User: The target is a bacterial helix-turn-helix transcriptional regulator, possibly only one domain of it: MKTLIESAGYTQKAFAKDLGLSLSAVTFYIAGEKLPRVDRFMEMASLLGVSPKALARSMGIDVSKVPDDCCDERRS
The binder to improve is an 84-residue minibinder, and it serves as the first baseline: SREEIKRAIRAALSRVHDILEENPEPDAEVRREMARILSEVLPYALGIPSWASALENAIRVLLDPGKNDENFAEAFNPIFRALQ

The two are predicted to dock like this:
């Protein structure tokens, strides 16, 4: 997660500000000590310019069984 | 057991985090509540010096009116590392 924040051109403080959170609240997510609720998680992915699956992986979540976005039959 | 103590500390941290999310600029009353939550689990960690030291420091920082959000972040990170 820390690498994704930096790659998006953010400091951790600036990322927290755009989320409407304090830096101290965001450090829980960066450390993997707390997982955000789904709405917050999607906002984080949006600000970082990454897929939800990529963000989840960066947070230490096992996504090996999660299909890619192109897995339904419409995208064969 | 250590795993039970670790779970208690993480539950306390989760409660503190909920407060931080609701209060981006916590006043003295909110800071005291967060410190109280950590103080409730500190006795369980007294036999594990690294855990106790990190909790004690975070409690002190939360209660110090001269400390700000960056200081809170600096105080929480050692707790996260201690629990790894």
């Amino acid at each position: 997660m820390k690498t994704l924040i930096e790659s998006a051109g953010y400091t951790q403080k600036a990322f927290a500000k755009d989320l409407g959170l304090s830096l101290s609240a965001v450090t829980f997510y960066i450390a993997g000590e707390k997982l955000p609720r789904v709405d917050r998680f999607m906002e984080m992915a949006s600000l970082l310019g990454v897929s939800p699956k990529a963000l989840a992986r960066s947070m230490g979540i096992d996504v090996s069984k999660v299909p890619d976005d192109c897995c339904d039959e419409r995208r064969s | 057991s250590r795993e039970e103590i670790k779970r208690a500390i993480r539950a306390a941290l989760s409660r503190v985090h909920d407060i931080l999310e609701e209060n981006p600029e916590p006043d003295a009353e909110v800071r005291r509540e967060m410190a109280r939550i950590l103080s409730e689990v500190l006795p369980y960690a007294l036999g594990i010096p690294s855990w106790a030291s990190a909790l004690e420091n975070a409690i002190r920082v939360l209660l110090d009116p001269g400390k700000n959000d960056e200081n809170f972040a600096e105080a929480f990170n050692p707790i996260f590392r201690a629990l790894q």
Everything said here about structure or binding is computed by a structure prediction model, and no experiment has checked it. The first round is R10N/L20S. Both residues sit on the binder's helix 1. What do they do there, and how does the pair fare?

Reply: Arg10 forms a salt bridge with the target's Glu33, while Leu20 packs against the target's Ser24, Ala25 and Phe28. The double substitution is predicted to be very harmful, and the baseline stays as it is. The model no longer places the binder with confidence, so there are no new contacts to read. One likely factor is that serine is too small and polar to replace leucine beside Phe28, but this round can't separate the two changes.

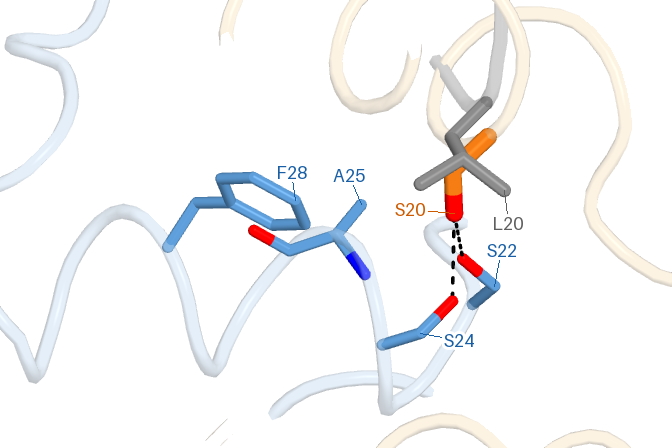
Close-up of L20S, with the old side chain in gray, the new one in orange and the target's Ser22, Ser24, Ala25 and Phe28 in blue. Dashes in these pictures mark polar contacts in a single prediction; the text counts only contacts that most of the models share.

User: Next is L13Q/E21A, also on helix 1. What is at stake?

Reply: Leu13 lies against the target's Phe28 and Glu33. Glu21 touches Leu21 of the target, hydrogen-bonds to its Tyr29 and pairs with its Arg40 in a salt bridge. With both replaced, the design is expected to be a far weaker binder, and the baseline is kept. Again the predicted complex is too uncertain to interpret. The pair gives up a greasy side chain and a negative charge together, and either loss could plausibly matter.

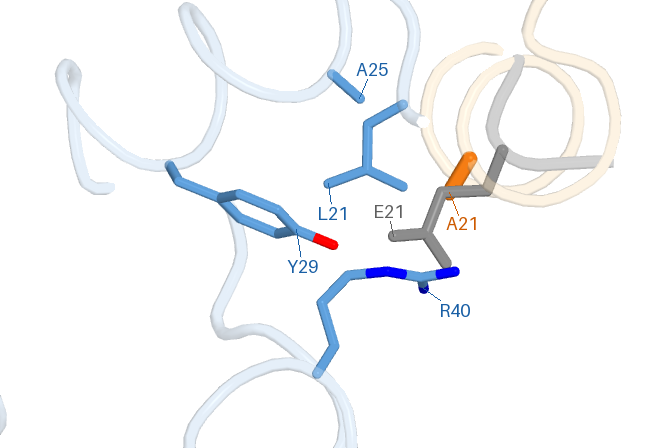
Close-up of E21A, with the target's Leu21, Ala25, Tyr29 and Arg40 drawn.

User: Now helix 4, with D69H alone. What does the aspartate hold on to?

Reply: Asp69 sits against the target's Ser22 and Leu23. Its side chain hydrogen-bonds to Ser22 and Ser24, and also to the backbone of Leu23 and Ser24. Swapping in histidine looks harmless: predicted affinity hardly moves, and the baseline is unchanged. His69 still hydrogen-bonds to both serines and packs on them, though the bonds to the target's backbone go. Histidine is polar too, which probably lets it stand in.

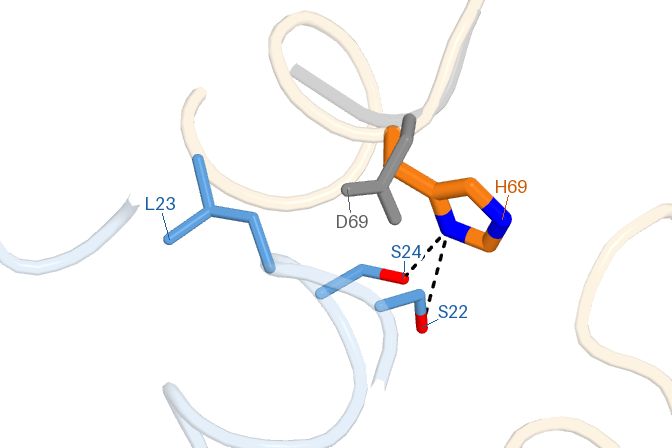
Close-up of D69H beside the target's Ser22, Leu23 and Ser24.

User: Back on helix 1, L13R is tried by itself. Leu13 still faces the target's Phe28 and Glu33, so could an arginine use that glutamate?

Reply: The idea is reasonable on charge, but the variant comes out far behind in the prediction, so Leu13 stays in the baseline. No reliable placement of the binder remains, and no new salt bridge can be claimed. Putting a charged side chain where a greasy one met Phe28 is the likely problem.

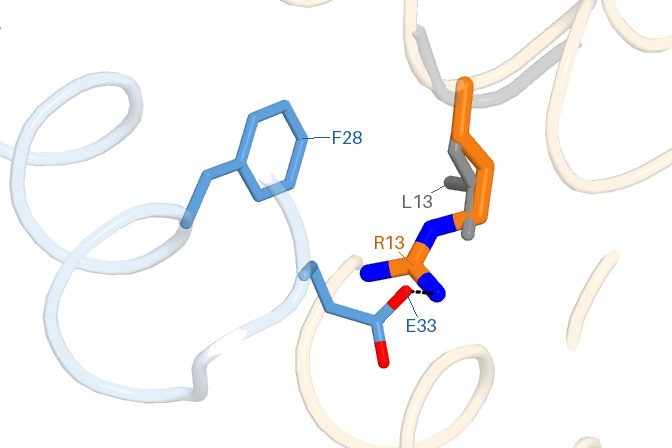
Close-up of L13R, with the target's Phe28 and Glu33 drawn.

User: What about H17F on the same helix?

Reply: His17 packs against the target's Ala25, Phe28, Tyr29 and Lys34, and hydrogen-bonds to Tyr29. This substitution comes out level with the baseline, which keeps its histidine. Phe17 touches the same four residues but has no hydrogen bond to Tyr29. Both side chains are aromatic, so the retained packing may make up for the lost bond. The salt bridge between the binder's Asp18 and the target's Lys34 also disappears from the model, with no visible penalty.

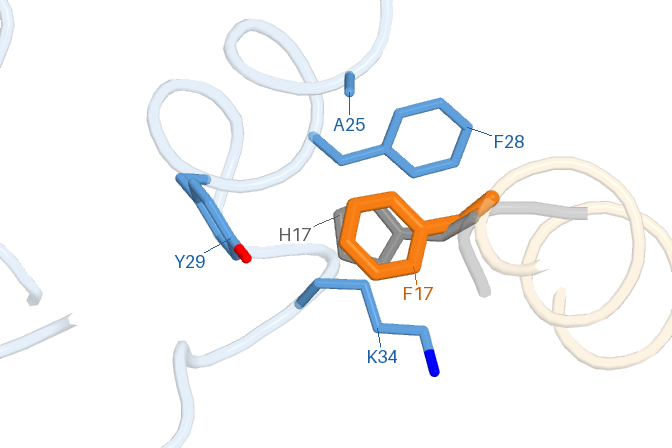
Close-up of H17F, with the target's Ala25, Phe28, Tyr29 and Lys34 drawn.

User: The next round, R10N/P24Q, revisits the salt bridge to Glu33 and adds a loop position. Does Pro24 do much?

Reply: Very little: it only grazes the target's Gly20 and Ser22. The pair is predicted to be neutral, so neither change is carried forward. Asn10 makes only slight contact with Glu33, whereas Gln24 packs on the target's Leu21 and its side chain hydrogen-bonds to the backbone of Ser22. The gain at 24 may offset the loss at 10. The result also makes R10N a less likely cause of the first round's collapse, and shifts suspicion to L20S.

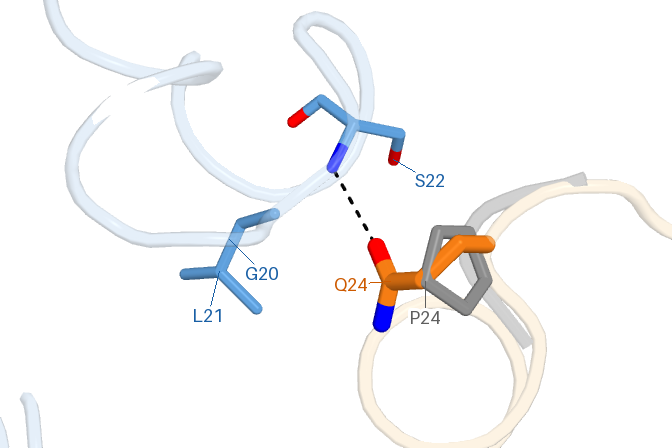
Close-up of P24Q beside the target's Gly20, Leu21 and Ser22.

User: Then comes L20Y/N77G. Leu20 packs on the target's Ser24, Ala25 and Phe28, and Asn77, on helix 4, makes slight contact with Thr27. Can a larger aromatic side chain serve at 20?

Reply: Not in this pairing, which is expected to be a much weaker binder. The baseline holds. Tyr20 still meets Ser24 and Phe28 but no longer Ala25, and Gly77 has no lasting contact. Tyrosine is bulkier than leucine and carries a polar group, so it may suit the spot poorly, but the glycine could share the blame.

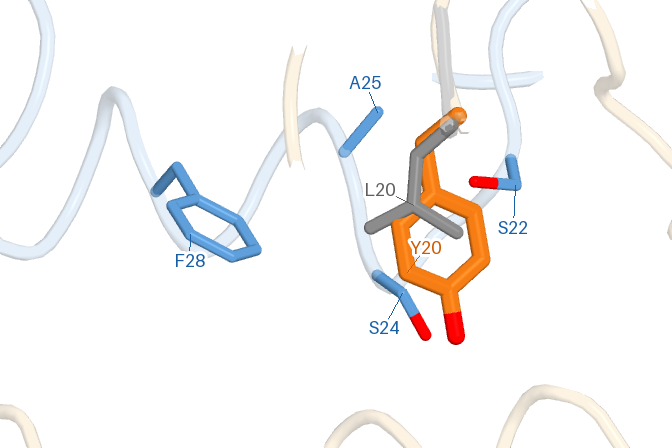
Close-up of L20Y, with the target's Ser22, Ser24, Ala25 and Phe28 drawn.

User: E21A now appears alone. Does Glu21 matter without a change at Leu13?

Reply: It appears to matter a great deal. Glu21 packs on the target's Leu21, hydrogen-bonds to Tyr29 and forms the salt bridge with Arg40, and predicted affinity drops sharply when alanine replaces it. The baseline therefore retains the glutamate. Ala21 keeps no stable contact with the target. Alanine has neither charge nor polar group, so the likely reason is that it leaves Tyr29 and Arg40 without a partner.

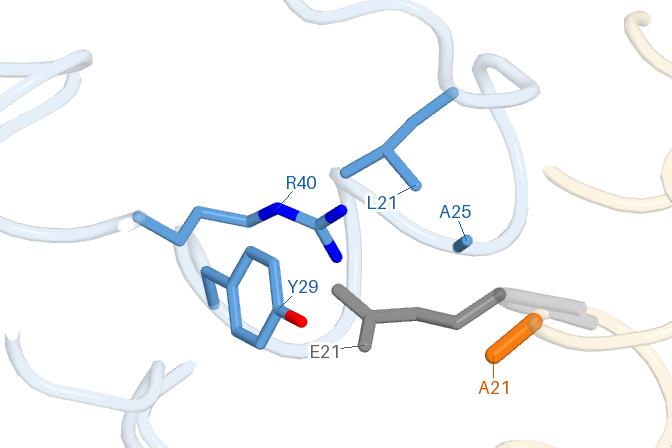
Close-up of E21A as a single substitution, with the target's Leu21, Ala25, Tyr29 and Arg40 drawn.

User: L20G/E70K combines helix 1 with helix 4. Leu20 has its usual packing on Ser24, Ala25 and Phe28; what does Glu70 add?

Reply: Glu70 forms a salt bridge with the target's Lys13. The double substitution is predicted to be severely harmful and is dropped. The model gives no dependable interface for it. Glycine removes the whole greasy side chain at 20, while lysine at 70 would set a positive charge against another, so both are plausible causes.

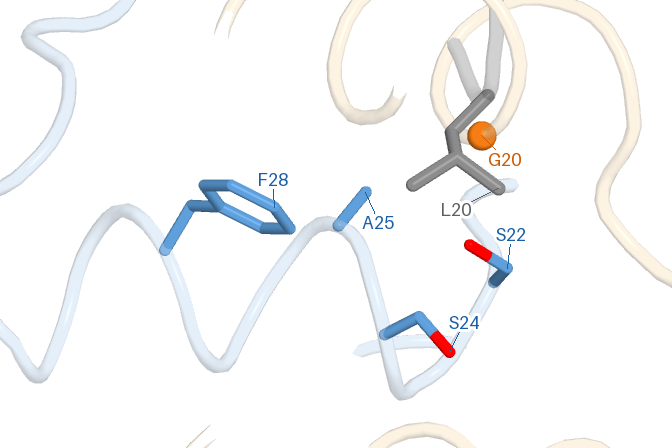
Close-up of L20G, with the target's Ser22, Ser24, Ala25 and Phe28 drawn.

User: How does L13A/H17D do? That changes the contact with Phe28 and Glu33 along with the aromatic residue near Tyr29 and Lys34.

Reply: It falls far behind in the prediction, and the baseline stands. The binder's position becomes too uncertain for any new contact to be trusted. Alanine offers less greasy surface than leucine, and aspartate lacks the aromatic ring that histidine and phenylalanine share at 17. How much each contributes can't be told.

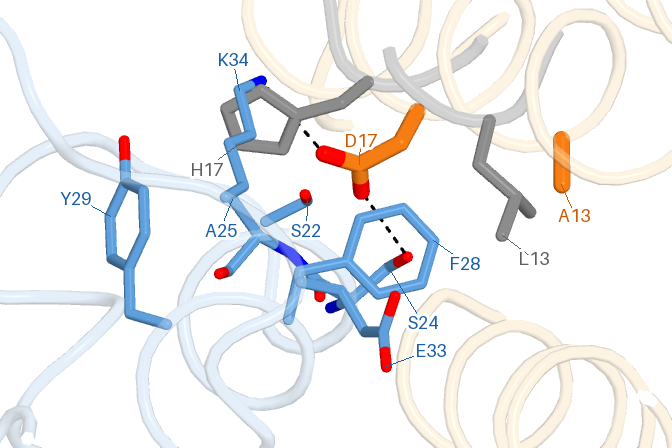
Close-up of L13A and H17D, with the target's Ser22, Ser24, Ala25, Phe28, Tyr29, Glu33 and Lys34 drawn.

User: R10M/F80E is next. Arg10 pairs with Glu33; where does Phe80 point?

Reply: Phe80, on helix 4, packs on the target's Thr27, Phe28, Ala31 and Glu33. Losing it along with Arg10 is expected to give a much weaker binder, so both stay. There is no confident complex left to examine. A likely contributor is the new glutamate, which brings negative charge to a greasy patch that also holds the target's own Glu33.

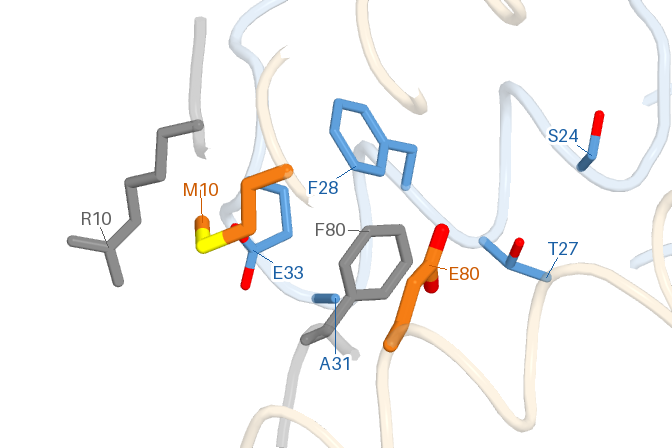
Close-up of R10M and F80E, with the target's Ser24, Thr27, Phe28, Ala31 and Glu33 drawn.

User: And L13F/L20D? One leucine becomes a larger greasy residue, and the other becomes charged.

Reply: Leu13 meets Phe28 and Glu33, and Leu20 meets Ser24, Ala25 and Phe28. Predicted affinity decreases heavily with both changed, and the baseline remains. Once more the model settles on no trustworthy arrangement. A charge at 20, against Ala25 and Phe28, is a likely culprit; the effect of phenylalanine at 13 stays hidden.

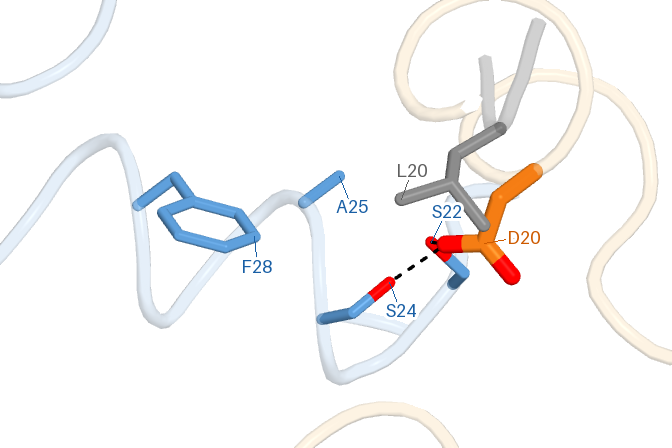
Close-up of L20D, with the target's Ser22, Ser24, Ala25 and Phe28 drawn.

User: D18H gives up an acidic residue on helix 1. Isn't Asp18 in a salt bridge with the target's Lys34?

Reply: It is, yet the substitution is predicted to be helpful, and D18H joins the baseline. His18 has no stable contact with the target, so the contacts don't explain the gain. At most, they suggest that the salt bridge is dispensable, as the H17F round also hinted.

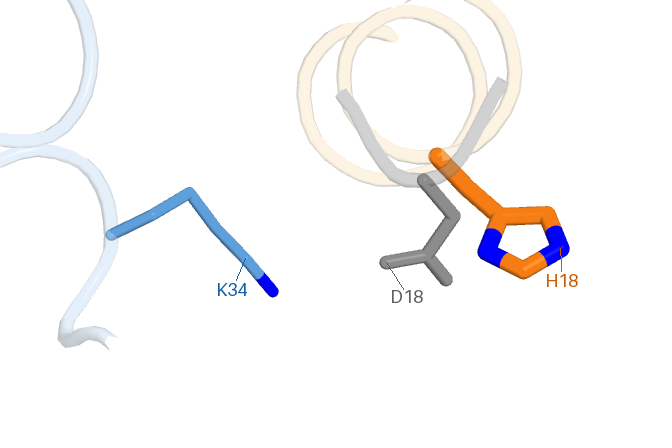
Close-up of D18H beside the target's Lys34.

User: From that new baseline, R10Y/F72L is tried. What do these two touch?

Reply: Arg10 keeps its salt bridge with Glu33, and Phe72, on helix 4, just brushes Ser24. The pair comes out far behind, so the D18H baseline is retained. Tyr10 has only marginal contact with Glu33, and Leu72 touches Ser24 as lightly as before. Losing the charge at 10 is a tempting reason, but R10N/P24Q lost it too without harm, so the cause stays open.

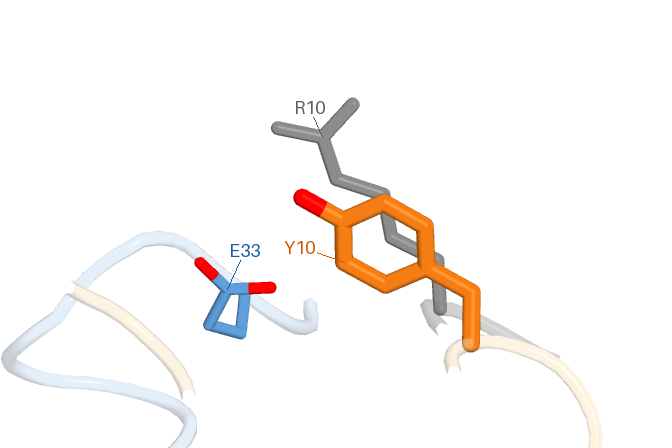
Close-up of R10Y beside the target's Glu33.

User: Now P26L/E70D. Pro26 is in a loop and has no steady contact with the target, while Glu70 packs on Lys13 and forms a salt bridge with it. Does shortening the acid cost anything?

Reply: No cost shows: the pair comes out ahead in the prediction, and both substitutions join D18H in the baseline. Leu26 now packs on the target's Ser22, and Asp70 keeps the salt bridge with Lys13, as its negative charge allows. The new loop contact may help, but neither change can be credited alone.

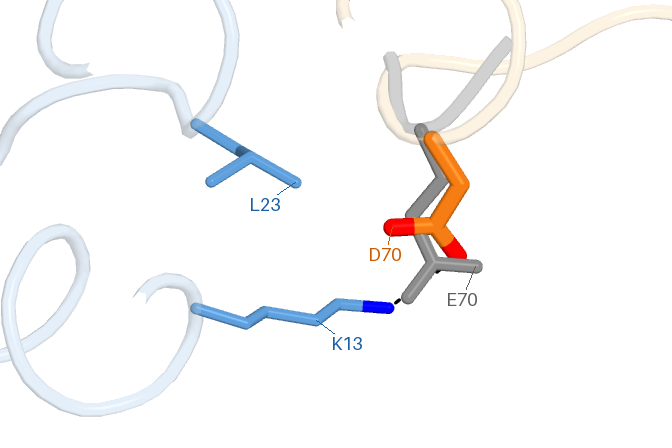
Close-up of E70D, with the target's Lys13 and Leu23 drawn.

User: L20I is a gentle change by comparison: same size, still greasy, facing the same Ser24, Ala25 and Phe28. Does it pass?

Reply: Surprisingly, it is predicted to be very harmful, and Leu20 stays. Ile20 still packs on all three residues. Some contacts elsewhere vanish, including the hydrogen bond from His17 to Tyr29, but they don't clearly explain so large a drop. The branching of the side chain may matter here.

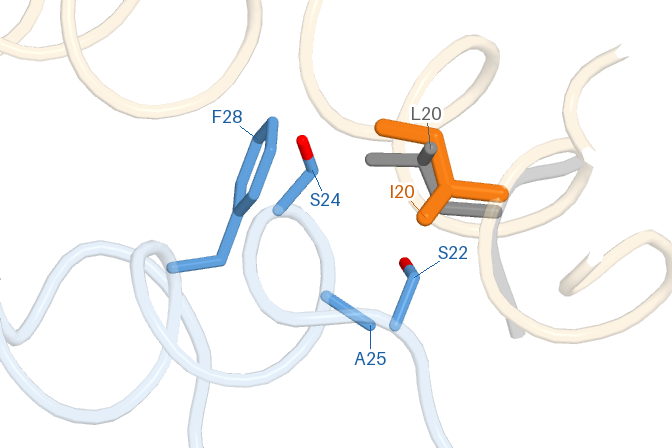
Close-up of L20I, with the target's Ser22, Ser24, Ala25 and Phe28 drawn.

User: Does L13I, the same swap at the neighboring contact with Phe28 and Glu33, behave alike?

Reply: It points the same way but less steeply: the variant is expected to be a weaker binder, and the baseline keeps Leu13. Ile13 still packs on Phe28 and Glu33, and the binder's Leu83 even gains contact with Glu33. The listed contacts therefore don't account for the loss.

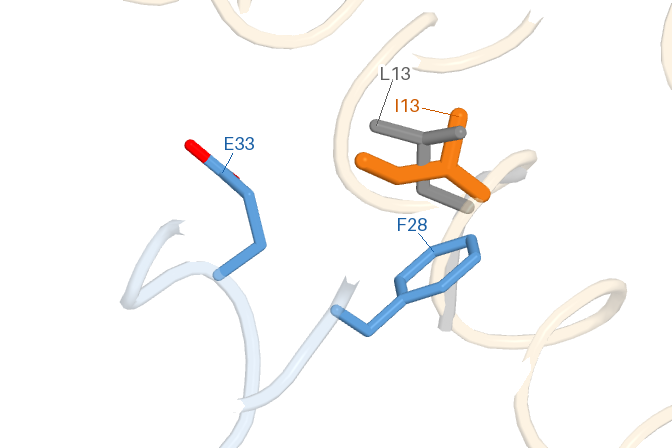
Close-up of L13I beside the target's Phe28 and Glu33.

User: F76Y/Q84M changes helix 4 and the loop at the end of the chain. Phe76 packs on Ser24 and Phe28, and Gln84 barely reaches Ala31. What happens?

Reply: Predicted affinity decreases greatly, and neither substitution is adopted. Tyr76 packs on the same two residues, Met84 has no steady contact, and the hydrogen bond from Asp69's backbone to Ser24 is lost. Tyrosine's added polar group may be unwelcome beside Phe28, but the paired change leaves that uncertain.

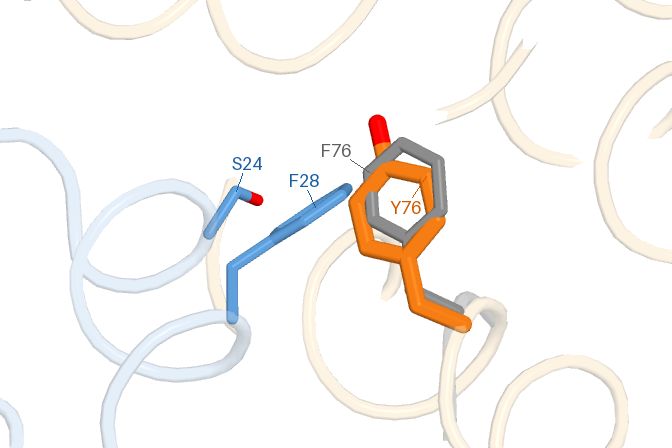
Close-up of F76Y beside the target's Ser24 and Phe28.

User: Which design leads after all these rounds?

Reply: The leader is the starting design with D18H, P26L and E70D, and it is predicted to bind better than the start: SREEIKRAIRAALSRVHHILEENPELDAEVRREMARILSEVLPYALGIPSWASALENAIRVLLDPGKNDDNFAEAFNPIFRALQ

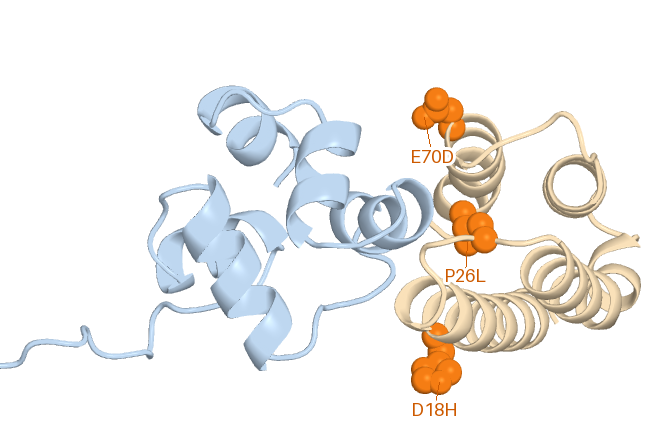
The whole final complex, with the target in pale blue, the binder in pale orange and the side chains that differ from the start as orange spheres.

User: So what does this target want from a binder?

Reply: Above all, the predictions favor a greasy face around the target's Phe28, built from Leu13 and Leu20 on helix 1 and Phe76 and Phe80 on helix 4. Leucine itself seems to matter at 20, where all five replacements do far worse, even isoleucine on its own. At 13, arginine alone is very harmful and isoleucine alone plainly harmful. The case for phenylalanine at 76 and 80 is weaker, because each was changed only alongside another residue.

Polar partners belong around that face. Glu21 answers Tyr29 and Arg40, and its loss alone is predicted to be costly. Position 70 favors an acid facing Lys13, with aspartate in the leading design. Position 69 needs a side chain that can hydrogen-bond near Ser22 and Ser24, and aspartate and histidine do about equally well. Position 17 accepts histidine or phenylalanine, which suggests that an aromatic ring matters more than the hydrogen bond to Tyr29.

Other sites are looser. Arg10 pairs with Glu33, but asparagine there is tolerated alongside P24Q. Histidine is favored over aspartate at 18 for reasons the contacts don't show, and leucine at 26 is promising but tested only with E70D. What the predictions advise against is polar, charged or missing side chains at 13 and 20, the loss of Glu21, and the assumption that a similar shape or a preserved contact guarantees a harmless substitution.